# Reading a nanobody interface with ribosomal protein uL24

The starting design was a nanobody modelled against a patch of strands and loops on uL24, a protein of the bacterial large ribosomal subunit. None of these binders was made or tested, and all structures and outcomes were computed.

Target: MKIKKDDNVLVIAGKDRGKTGKVRLVYTAKNRVLVDGVNMAKKHSKARGQVKQAGIIEREAPIEASNVMLLCSKCNKPSRLGDRRLADGKKVRVCKSCGEVID

Starting nanobody: EVQLLESGGGEVQPGGSLRLSCAASGFSVSNALMSWYRQAPGKQREWVSHIFSDDFILYAESVKGRFTISRDNAKNTLYLQMSSLRAEDTAVYYCARISFSKYGVTYVWGQGTLVTVKP

A model of the two together, with the target as the first chain:
Amino acid sequence: MKIKKDDNVLVIAGKDRGKTGKVRLVYTAKNRVLVDGVNMAKKHSKARGQVKQAGIIEREAPIEASNVMLLCSKCNKPSRLGDRRLADGKKVRVCKSCGEVID
Amino acid sequence: EVQLLESGGGEVQPGGSLRLSCAASGFSVSNALMSWYRQAPGKQREWVSHIFSDDFILYAESVKGRFTISRDNAKNTLYLQMSSLRAEDTAVYYCARISFSKYGVTYVWGQGTLVTVKP
Repeated sequence: MKIKKDDNVLVIAGKDRGKTGKVRLVYTAKNRVLVDGVNMAKKHSKARGQVKQAGIIEREAPIEASNVMLLCSKCNKPSRLGDRRLADGKKVRVCKSCGEVID
Repeated sequence: EVQLLESGGGEVQPGGSLRLSCAASGFSVSNALMSWYRQAPGKQREWVSHIFSDDFILYAESVKGRFTISRDNAKNTLYLQMSSLRAEDTAVYYCARISFSKYGVTYVWGQGTLVTVKP
């Protein structure tokens, strides 16, 4: 089961271990994710329109998806994901810790 | 209203110990992701430890083996037991509740308690 855009995650490994954030983008082919406030890197920015003088800004860079776990809003802990079929045949993600539907 | 109130900070000699408390109101600490963070003068706030609803615990590498996070559900209070303190542990320590929803991750912070480790 894979992490999706808009999931809340905990970073469990690497330099950002312990940070939490919402997934902004998923790079499925590279198995990487971009998470709000995680893996900040400095970038030069150019002056543009009403923006003040260009300078160094921080932006998120992608991290390995294996370095994050879902934060389940129902049981309030990092959890692995499973699948379940609903009565109408739809497949949904479930929290393997508490059994609640995530999707 | 959710509120967090830290206490227990003070001055201590290197190698000493100190126990921080964080009294919570408006929610149960047993059902929440609770954390300690710290901010040294002139530095960014940095993560110290998490404790999750199932008592899964994580520590920052710089404090692992020296600090212990715990909670008392009956008193609705989070603790940080600090030992083998060093000068670099000097900071304002913040208790946090971390919540998550489809709208993202939200922090509620206490006002902080100062820990000073004298050289």

Numbering is sequential along each chain, without an antibody scheme. In the binder's CDR2 loop, His50 hydrogen-bonded to the backbone of target Gly18, and Asp54 formed a salt bridge with target Lys77. In CDR3, Phe100 lay against target Asn8, Leu71, Cys72, Ser73 and Asn76. This design was the first running best.

## 1. Tyr59 and Phe100

Glutamine went in place of Tyr59, whose backbone hydrogen-bonded to target Arg17, and tyrosine in place of Phe100, beside target Leu71. Predicted binding went down. The Arg17 bond survived and Tyr100 added one to the backbone of target Asn76, so the contacts did not explain the loss.

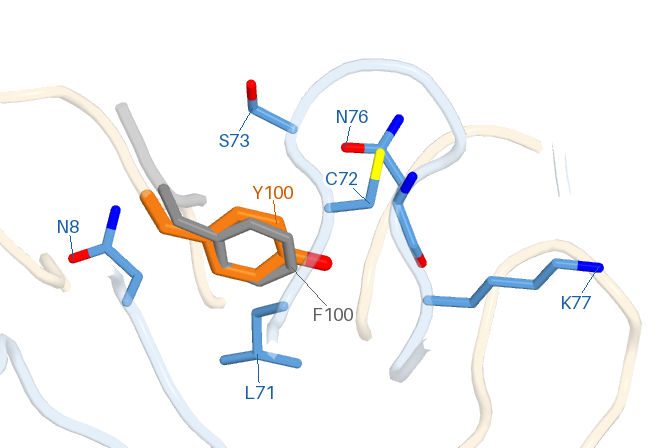
Tyrosine (orange) in place of Phe100 (gray), with target Asn8, Leu71, Cys72, Ser73, Asn76 and Lys77 in blue. In every panel, a dashed line is a polar contact in that particular model; the text follows the consensus of the predictions, so the two can differ.

## 2. Phe100

Asparagine in place of Phe100 removed the ring from that same patch. The predicted effect on binding was favorable, making this the running best. Asn100 hydrogen-bonded to target Asn8 and Asn76 and the backbones of Leu71 and Cys72. Its small amide probably suited these polar groups.

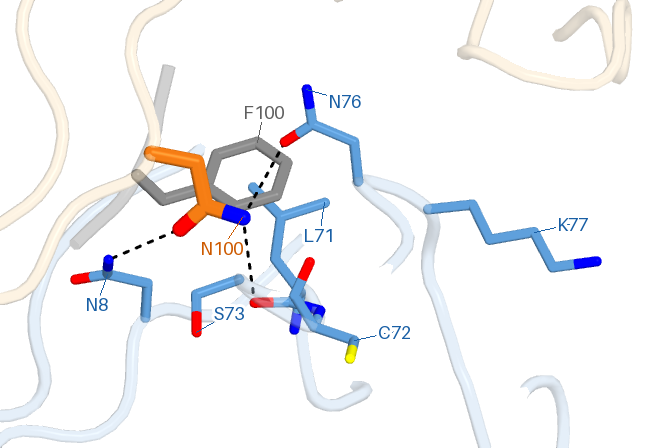
Asparagine in place of Phe100, with target Asn8, Leu71, Cys72, Ser73, Asn76 and Lys77.

## 3. Phe52 and Val105

Serine went in place of Phe52, which touched target Leu71, Lys77 and Pro78, and isoleucine in place of Val105, which touched target Asn8, Thr20 and Gly21. The pair was computed to be favorable, and both joined Asn100 in the running best.

Ser52 kept only target Pro78, but Ile105 reached target Leu71 and binder Phe56 gained target Ile12 and Met69. Better hydrophobic packing may have outweighed lost polar contacts, including the Asp54 salt bridge.

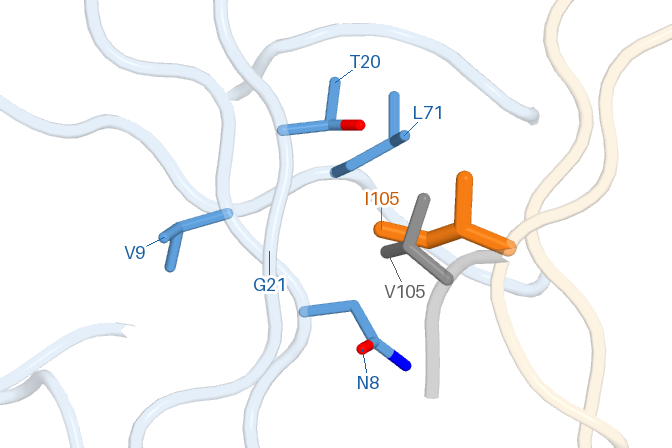
Isoleucine in place of Val105, with target Asn8, Val9, Thr20, Gly21 and Leu71.

## 4. Ser53 and Asp54

Histidine went in place of Ser53, which grazed target Lys77, and phenylalanine in place of Asp54, which rested against it. Predicted binding fell sharply. His53 hydrogen-bonded to Lys77, but Phe54 found no lasting contact. Removing an acid beside a lysine may have contributed.

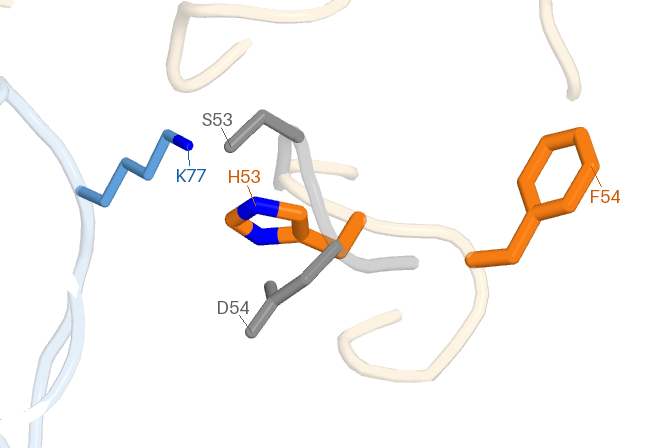
Histidine and phenylalanine in place of Ser53 and Asp54, with target Lys77 and the old binder overlaid on the new pose.

## 5. Ile98

Asparagine went in place of Ile98, a CDR3 residue that only brushed target Thr20, Leu71 and Asn76. The modelled effect was strongly detrimental. Asn98 also made little contact, and binder His50 lost target Leu10. The hydrophobic side chain may have supported the loop's shape.

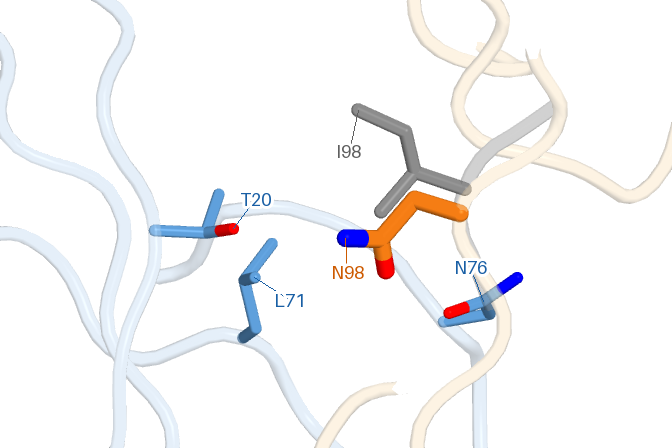
Asparagine in place of Ile98, with target Thr20, Leu71 and Asn76.

## 6. Ser53 and Ser99

This trial put asparagine in place of Ser53 and isoleucine in place of Ser99, which skimmed target Lys77 and Asn76, respectively. The prediction was unfavorable. Both contacts stayed faint, and although binder Leu33 lost target Leu71, the cause was unclear.

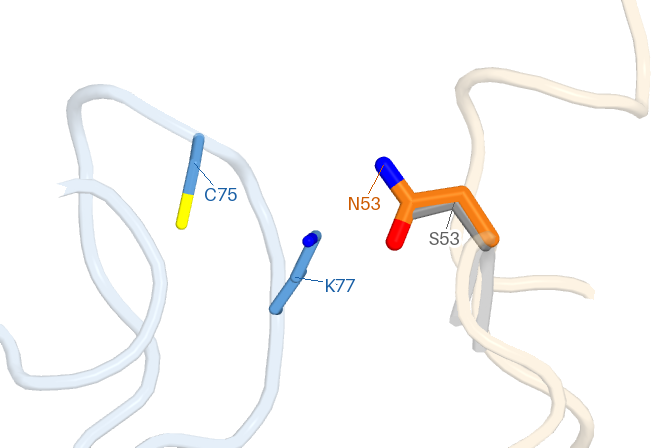
Asparagine in place of Ser53, with target Cys75 and Lys77.

## 7. Tyr59 and Ile105

Tryptophan went in place of both Tyr59, backbone-bonded to target Arg17, and Ile105, which touched target Asn8, Thr20, Gly21 and Leu71. Predicted binding dropped steeply. Trp59 kept its bond, and Trp105 added hydrogen bonds to target Asn8 and Gly21. The contacts did not explain the drop, though the bulky rings may have strained the fit.

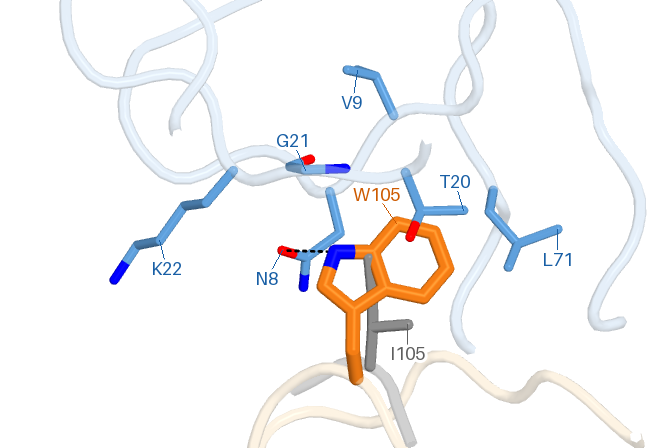
Tryptophan in place of Ile105, with target Asn8, Val9, Thr20, Gly21, Lys22 and Leu71.

## 8. Ser53

Glycine in place of Ser53 removed a side chain that grazed target Lys77. The computed effect was about neutral, and serine stayed. Gly53 held no stable contact, suggesting that the hydroxyl had contributed little.

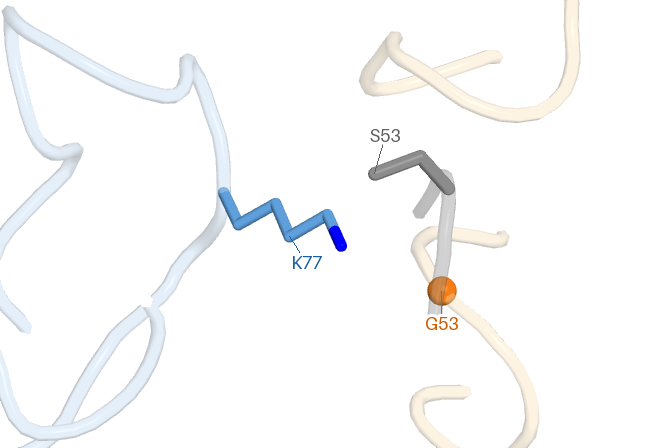
Glycine in place of Ser53, with target Lys77.

## 9. Leu58

Valine went in place of Leu58, a CDR2 residue lying against target Ile12 and Arg17. The prediction was strongly unfavorable. Val58 kept Arg17 but lost Ile12, probably because it was too short to reach that hydrophobic surface.

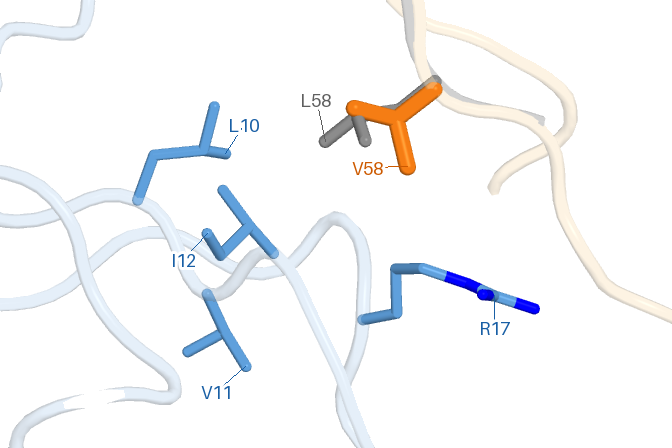
Valine in place of Leu58, with target Leu10, Val11, Ile12 and Arg17.

## 10. His50, Ser53, Asp54 and Asn100

Leucine went in place of His50, which touched target Leu10 and Gly18. Glutamine and tryptophan went in place of Ser53 and Asp54, near target Lys77, and serine in place of Asn100, which contacted target Asn8, Leu71, Ser73 and Asn76.

Predicted binding went down. Leu50 could not hydrogen-bond to Gly18, and Ser100 kept its hydrogen bonds but lost Ser73. Either loss could have mattered, but no substitution was isolated.

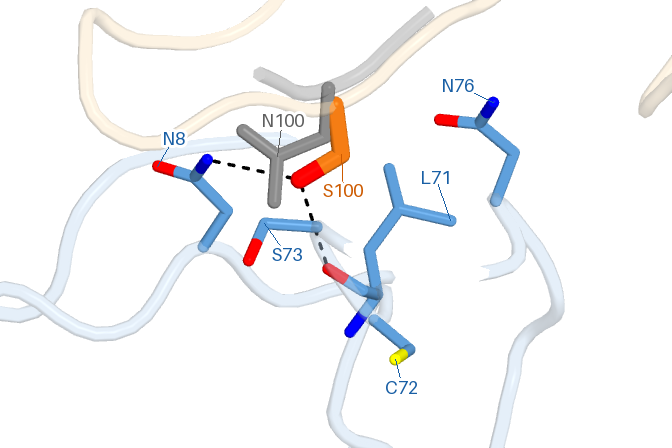
Serine in place of Asn100, with target Asn8, Leu71, Cys72, Ser73 and Asn76.

## 11. His50 and Ser53

Asparagine went in place of His50, the partner of target Leu10 and Gly18, and glutamate in place of Ser53, near target Lys77. The predicted effect was strongly detrimental. Glu53 and Asp54 both formed salt bridges with Lys77, but Asn50 lost the Gly18 bond and most of its packing. The charge pairs apparently could not compensate.

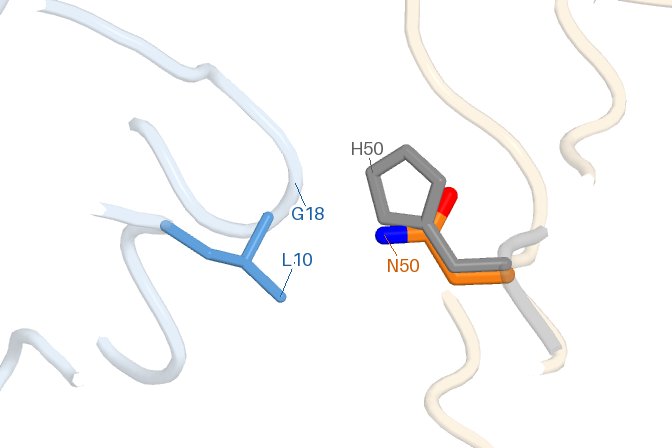
Asparagine in place of His50, with target Leu10 and Gly18.

## 12. Ile98 and Gly104

Valine went in place of Ile98, lightly touching target Thr20, Leu71 and Asn76, and glutamate in place of Gly104, grazing target Asn8. Essentially no effect was predicted, and neither was kept. The light contacts persisted. Unlike asparagine, valine may have preserved the loop's hydrophobic support.

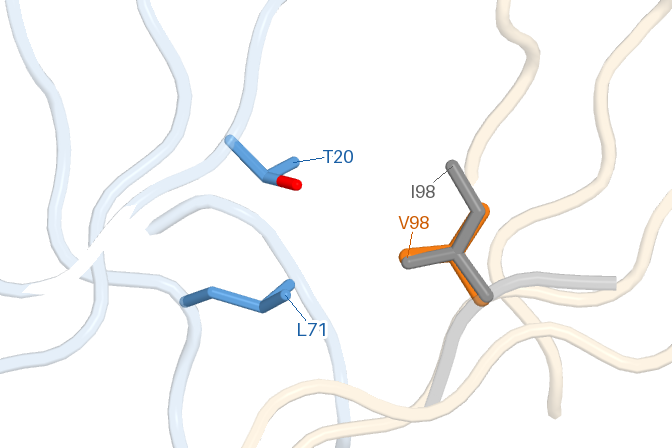
Valine in place of Ile98, with target Thr20 and Leu71.

## 13. Asp54 and Tyr59

Serine went in place of both Asp54, against target Lys77, and Tyr59, backbone-bonded to target Arg17. Predicted binding declined. Both contacts remained, so any role for the lost charge or ring was uncertain.

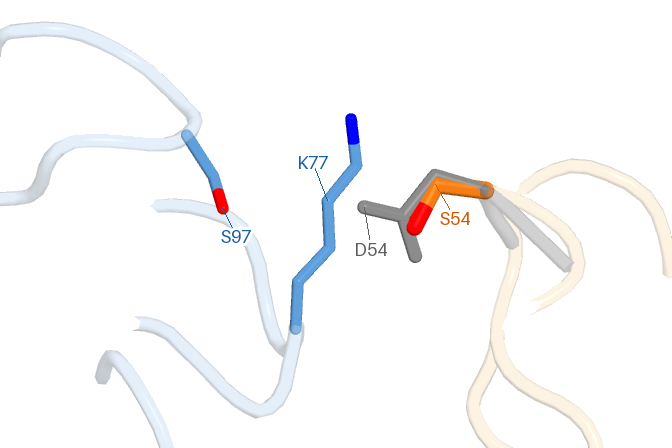
Serine in place of Asp54, with target Lys77 and Ser97.

## 14. Ser28, Ser99, Asn100 and Ser101

Threonine went in place of Ser28, off the interface in CDR1. Leucine and asparagine went in place of Ser99 and Ser101, which brushed target Asn76 and Ser73, respectively. Phenylalanine returned in place of Asn100, which hydrogen-bonded to target Asn8, Leu71 and Asn76. The predicted effect was favorable, and all four entered the running best.

Phe100 regained its original patch plus target Lys77, the Asn101 backbone bonded to target Asn8, and the Asp54 salt bridge returned. Thr28 and Leu99 made no lasting contact. Asparagine had outranked phenylalanine in trial 2, so either the ring suited its changed surroundings or the accompanying substitutions supplied the gain.

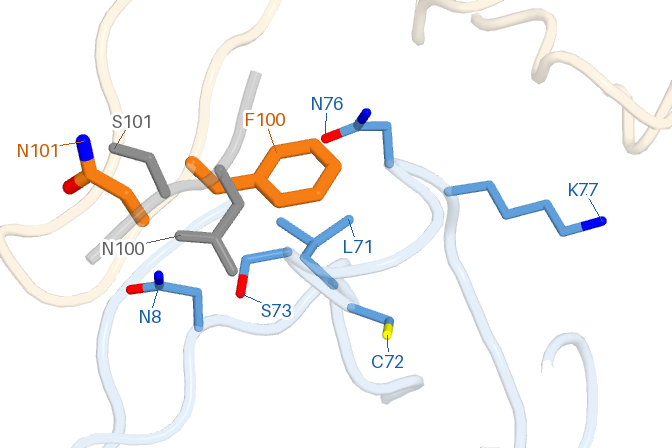
Phenylalanine and asparagine in place of Asn100 and Ser101, with target Asn8, Leu71, Cys72, Ser73, Asn76 and Lys77.

## 15. Leu58

Tyrosine went in place of Leu58, which now touched target Leu10, Ile12 and Arg17. The prediction was strongly unfavorable. The binder could not be placed reliably, so its contacts were unknown, but the ring may have been too large.

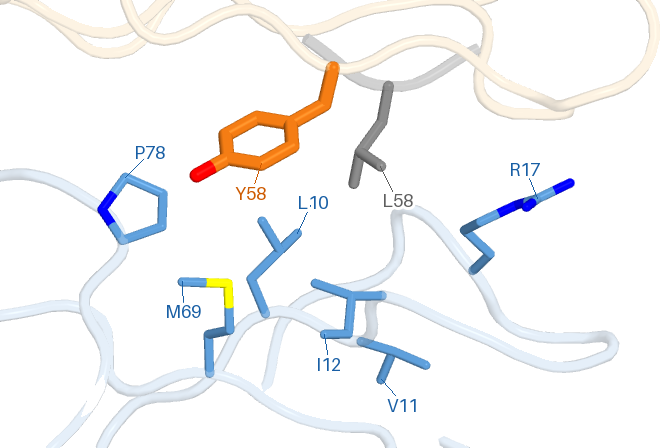
Tyrosine in place of Leu58, with target Leu10, Val11, Ile12, Arg17, Met69 and Pro78.

## 16. Phe100, Tyr103, Gly104 and Tyr107

Tyrosine went in place of Phe100, on the target's Leu71 patch, and glutamate in place of Tyr107, hydrogen-bonded to target Thr20. Arginine and lysine went in place of Tyr103 and Gly104, both grazing target Lys22.

Predicted binding fell sharply. Tyr100 and Arg103 gained hydrogen bonds, but Glu107 lost Thr20 and the Asp54 salt bridge broke. Those losses, or positive charge near Lys22, may have been responsible.

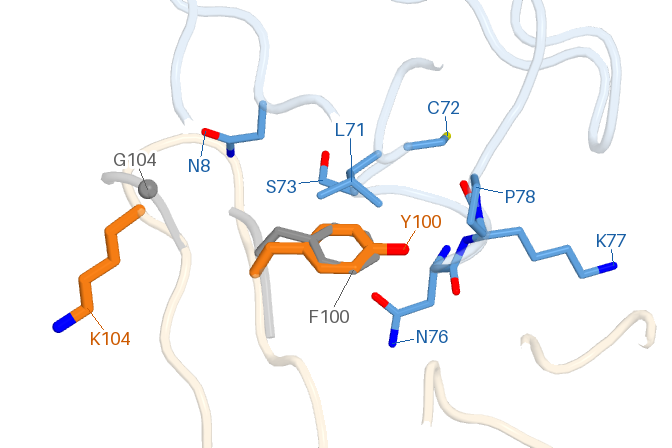
Tyrosine and lysine in place of Phe100 and Gly104, with target Asn8, Leu71, Cys72, Ser73, Asn76, Lys77 and Pro78.

## 17. Leu33 and Ser53

Isoleucine went in place of Leu33, against target Pro78, and phenylalanine in place of Ser53, skimming target Cys75 and Lys77. The modelled effect was strongly detrimental. Ile33 added target Asn76 and Lys77, and Phe53 also leaned on Lys77. Crowding was possible, but the contacts gave no clear reason.

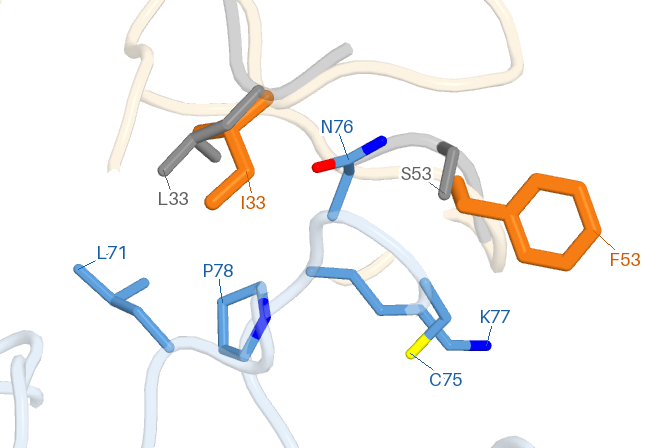
Isoleucine and phenylalanine in place of Leu33 and Ser53, with target Leu71, Cys75, Asn76, Lys77 and Pro78.

## 18. Leu58 and Gly104

Asparagine went in place of Leu58, against target Leu10, Ile12 and Arg17, and arginine in place of Gly104, near target Asn8 and Lys22. The pair was computed to be strongly unfavorable, and no dependable binding orientation emerged. A polar amide probably suited leucine's hydrophobic site poorly, though arginine may have contributed.

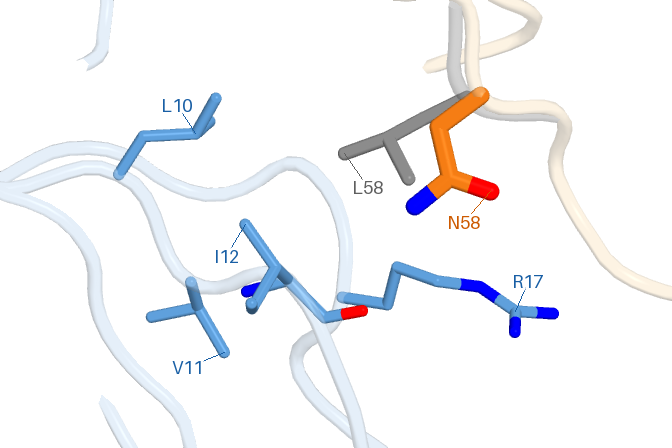
Asparagine in place of Leu58, overlaid on the earlier design's pose, with target Leu10, Val11, Ile12 and Arg17.

## 19. Lys102

Arginine went in place of Lys102, which brushed target Lys22. Predicted binding stayed about level, and lysine was retained. Arg102 bonded to Lys22 through its backbone, so the choice between two positive side chains probably mattered little.

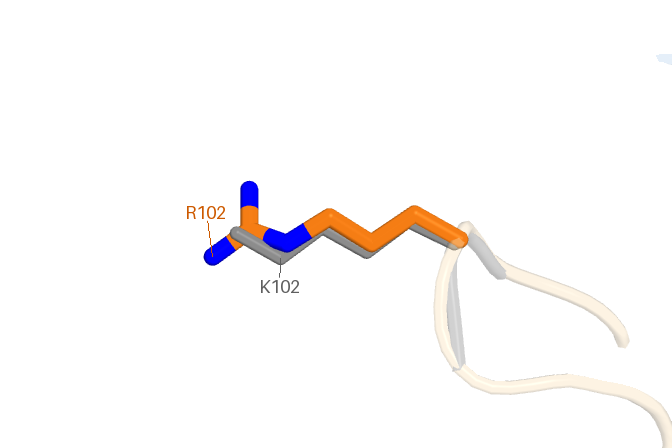
Arginine in place of Lys102, with no target residue near enough to draw.

## What this target wants

The best design came from trial 14 and was predicted to bind far better than the start, with a confidently modelled interface. It differed from the start by Thr28, Ser52, Leu99, Asn101 and Ile105.

Final nanobody: EVQLLESGGGEVQPGGSLRLSCAASGFTVSNALMSWYRQAPGKQREWVSHISSDDFILYAESVKGRFTISRDNAKNTLYLQMSSLRAEDTAVYYCARILFNKYGITYVWGQGTLVTVKP

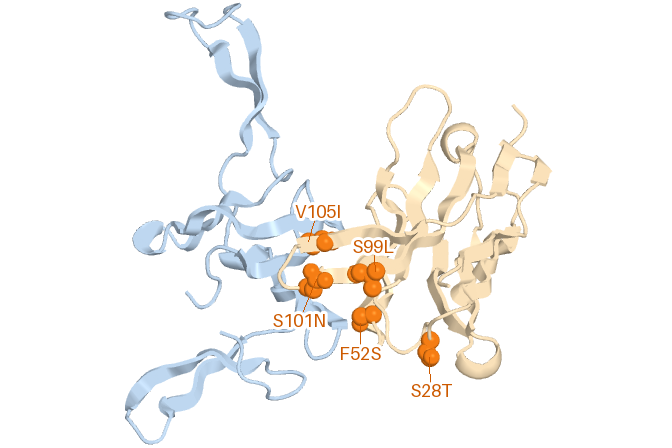
The final complex, with the target pale blue, the binder pale orange and side chains that differ from the start as orange spheres.

The predictions most clearly favored leucine at binder position 58, against target Leu10, Ile12 and Arg17. They also favored designs keeping His50 bonded to target Gly18, acidic Asp54 beside target Lys77 and Tyr107 bonded to target Thr20, although these were only changed in combination. Binder Trp47 and Phe56 supplied aromatic packing and were never varied.

In CDR3, the predictions favored a branched hydrophobic residue at 98, isoleucine at 105 alongside Ser52, and phenylalanine or asparagine at 100, depending on context. They disfavored shorter or bulkier residues at 58, asparagine at 98, and combinations containing tyrosine at 100, tryptophan at 105 or residues larger than serine at 53. Extra contacts alone were a poor guide to predicted binding.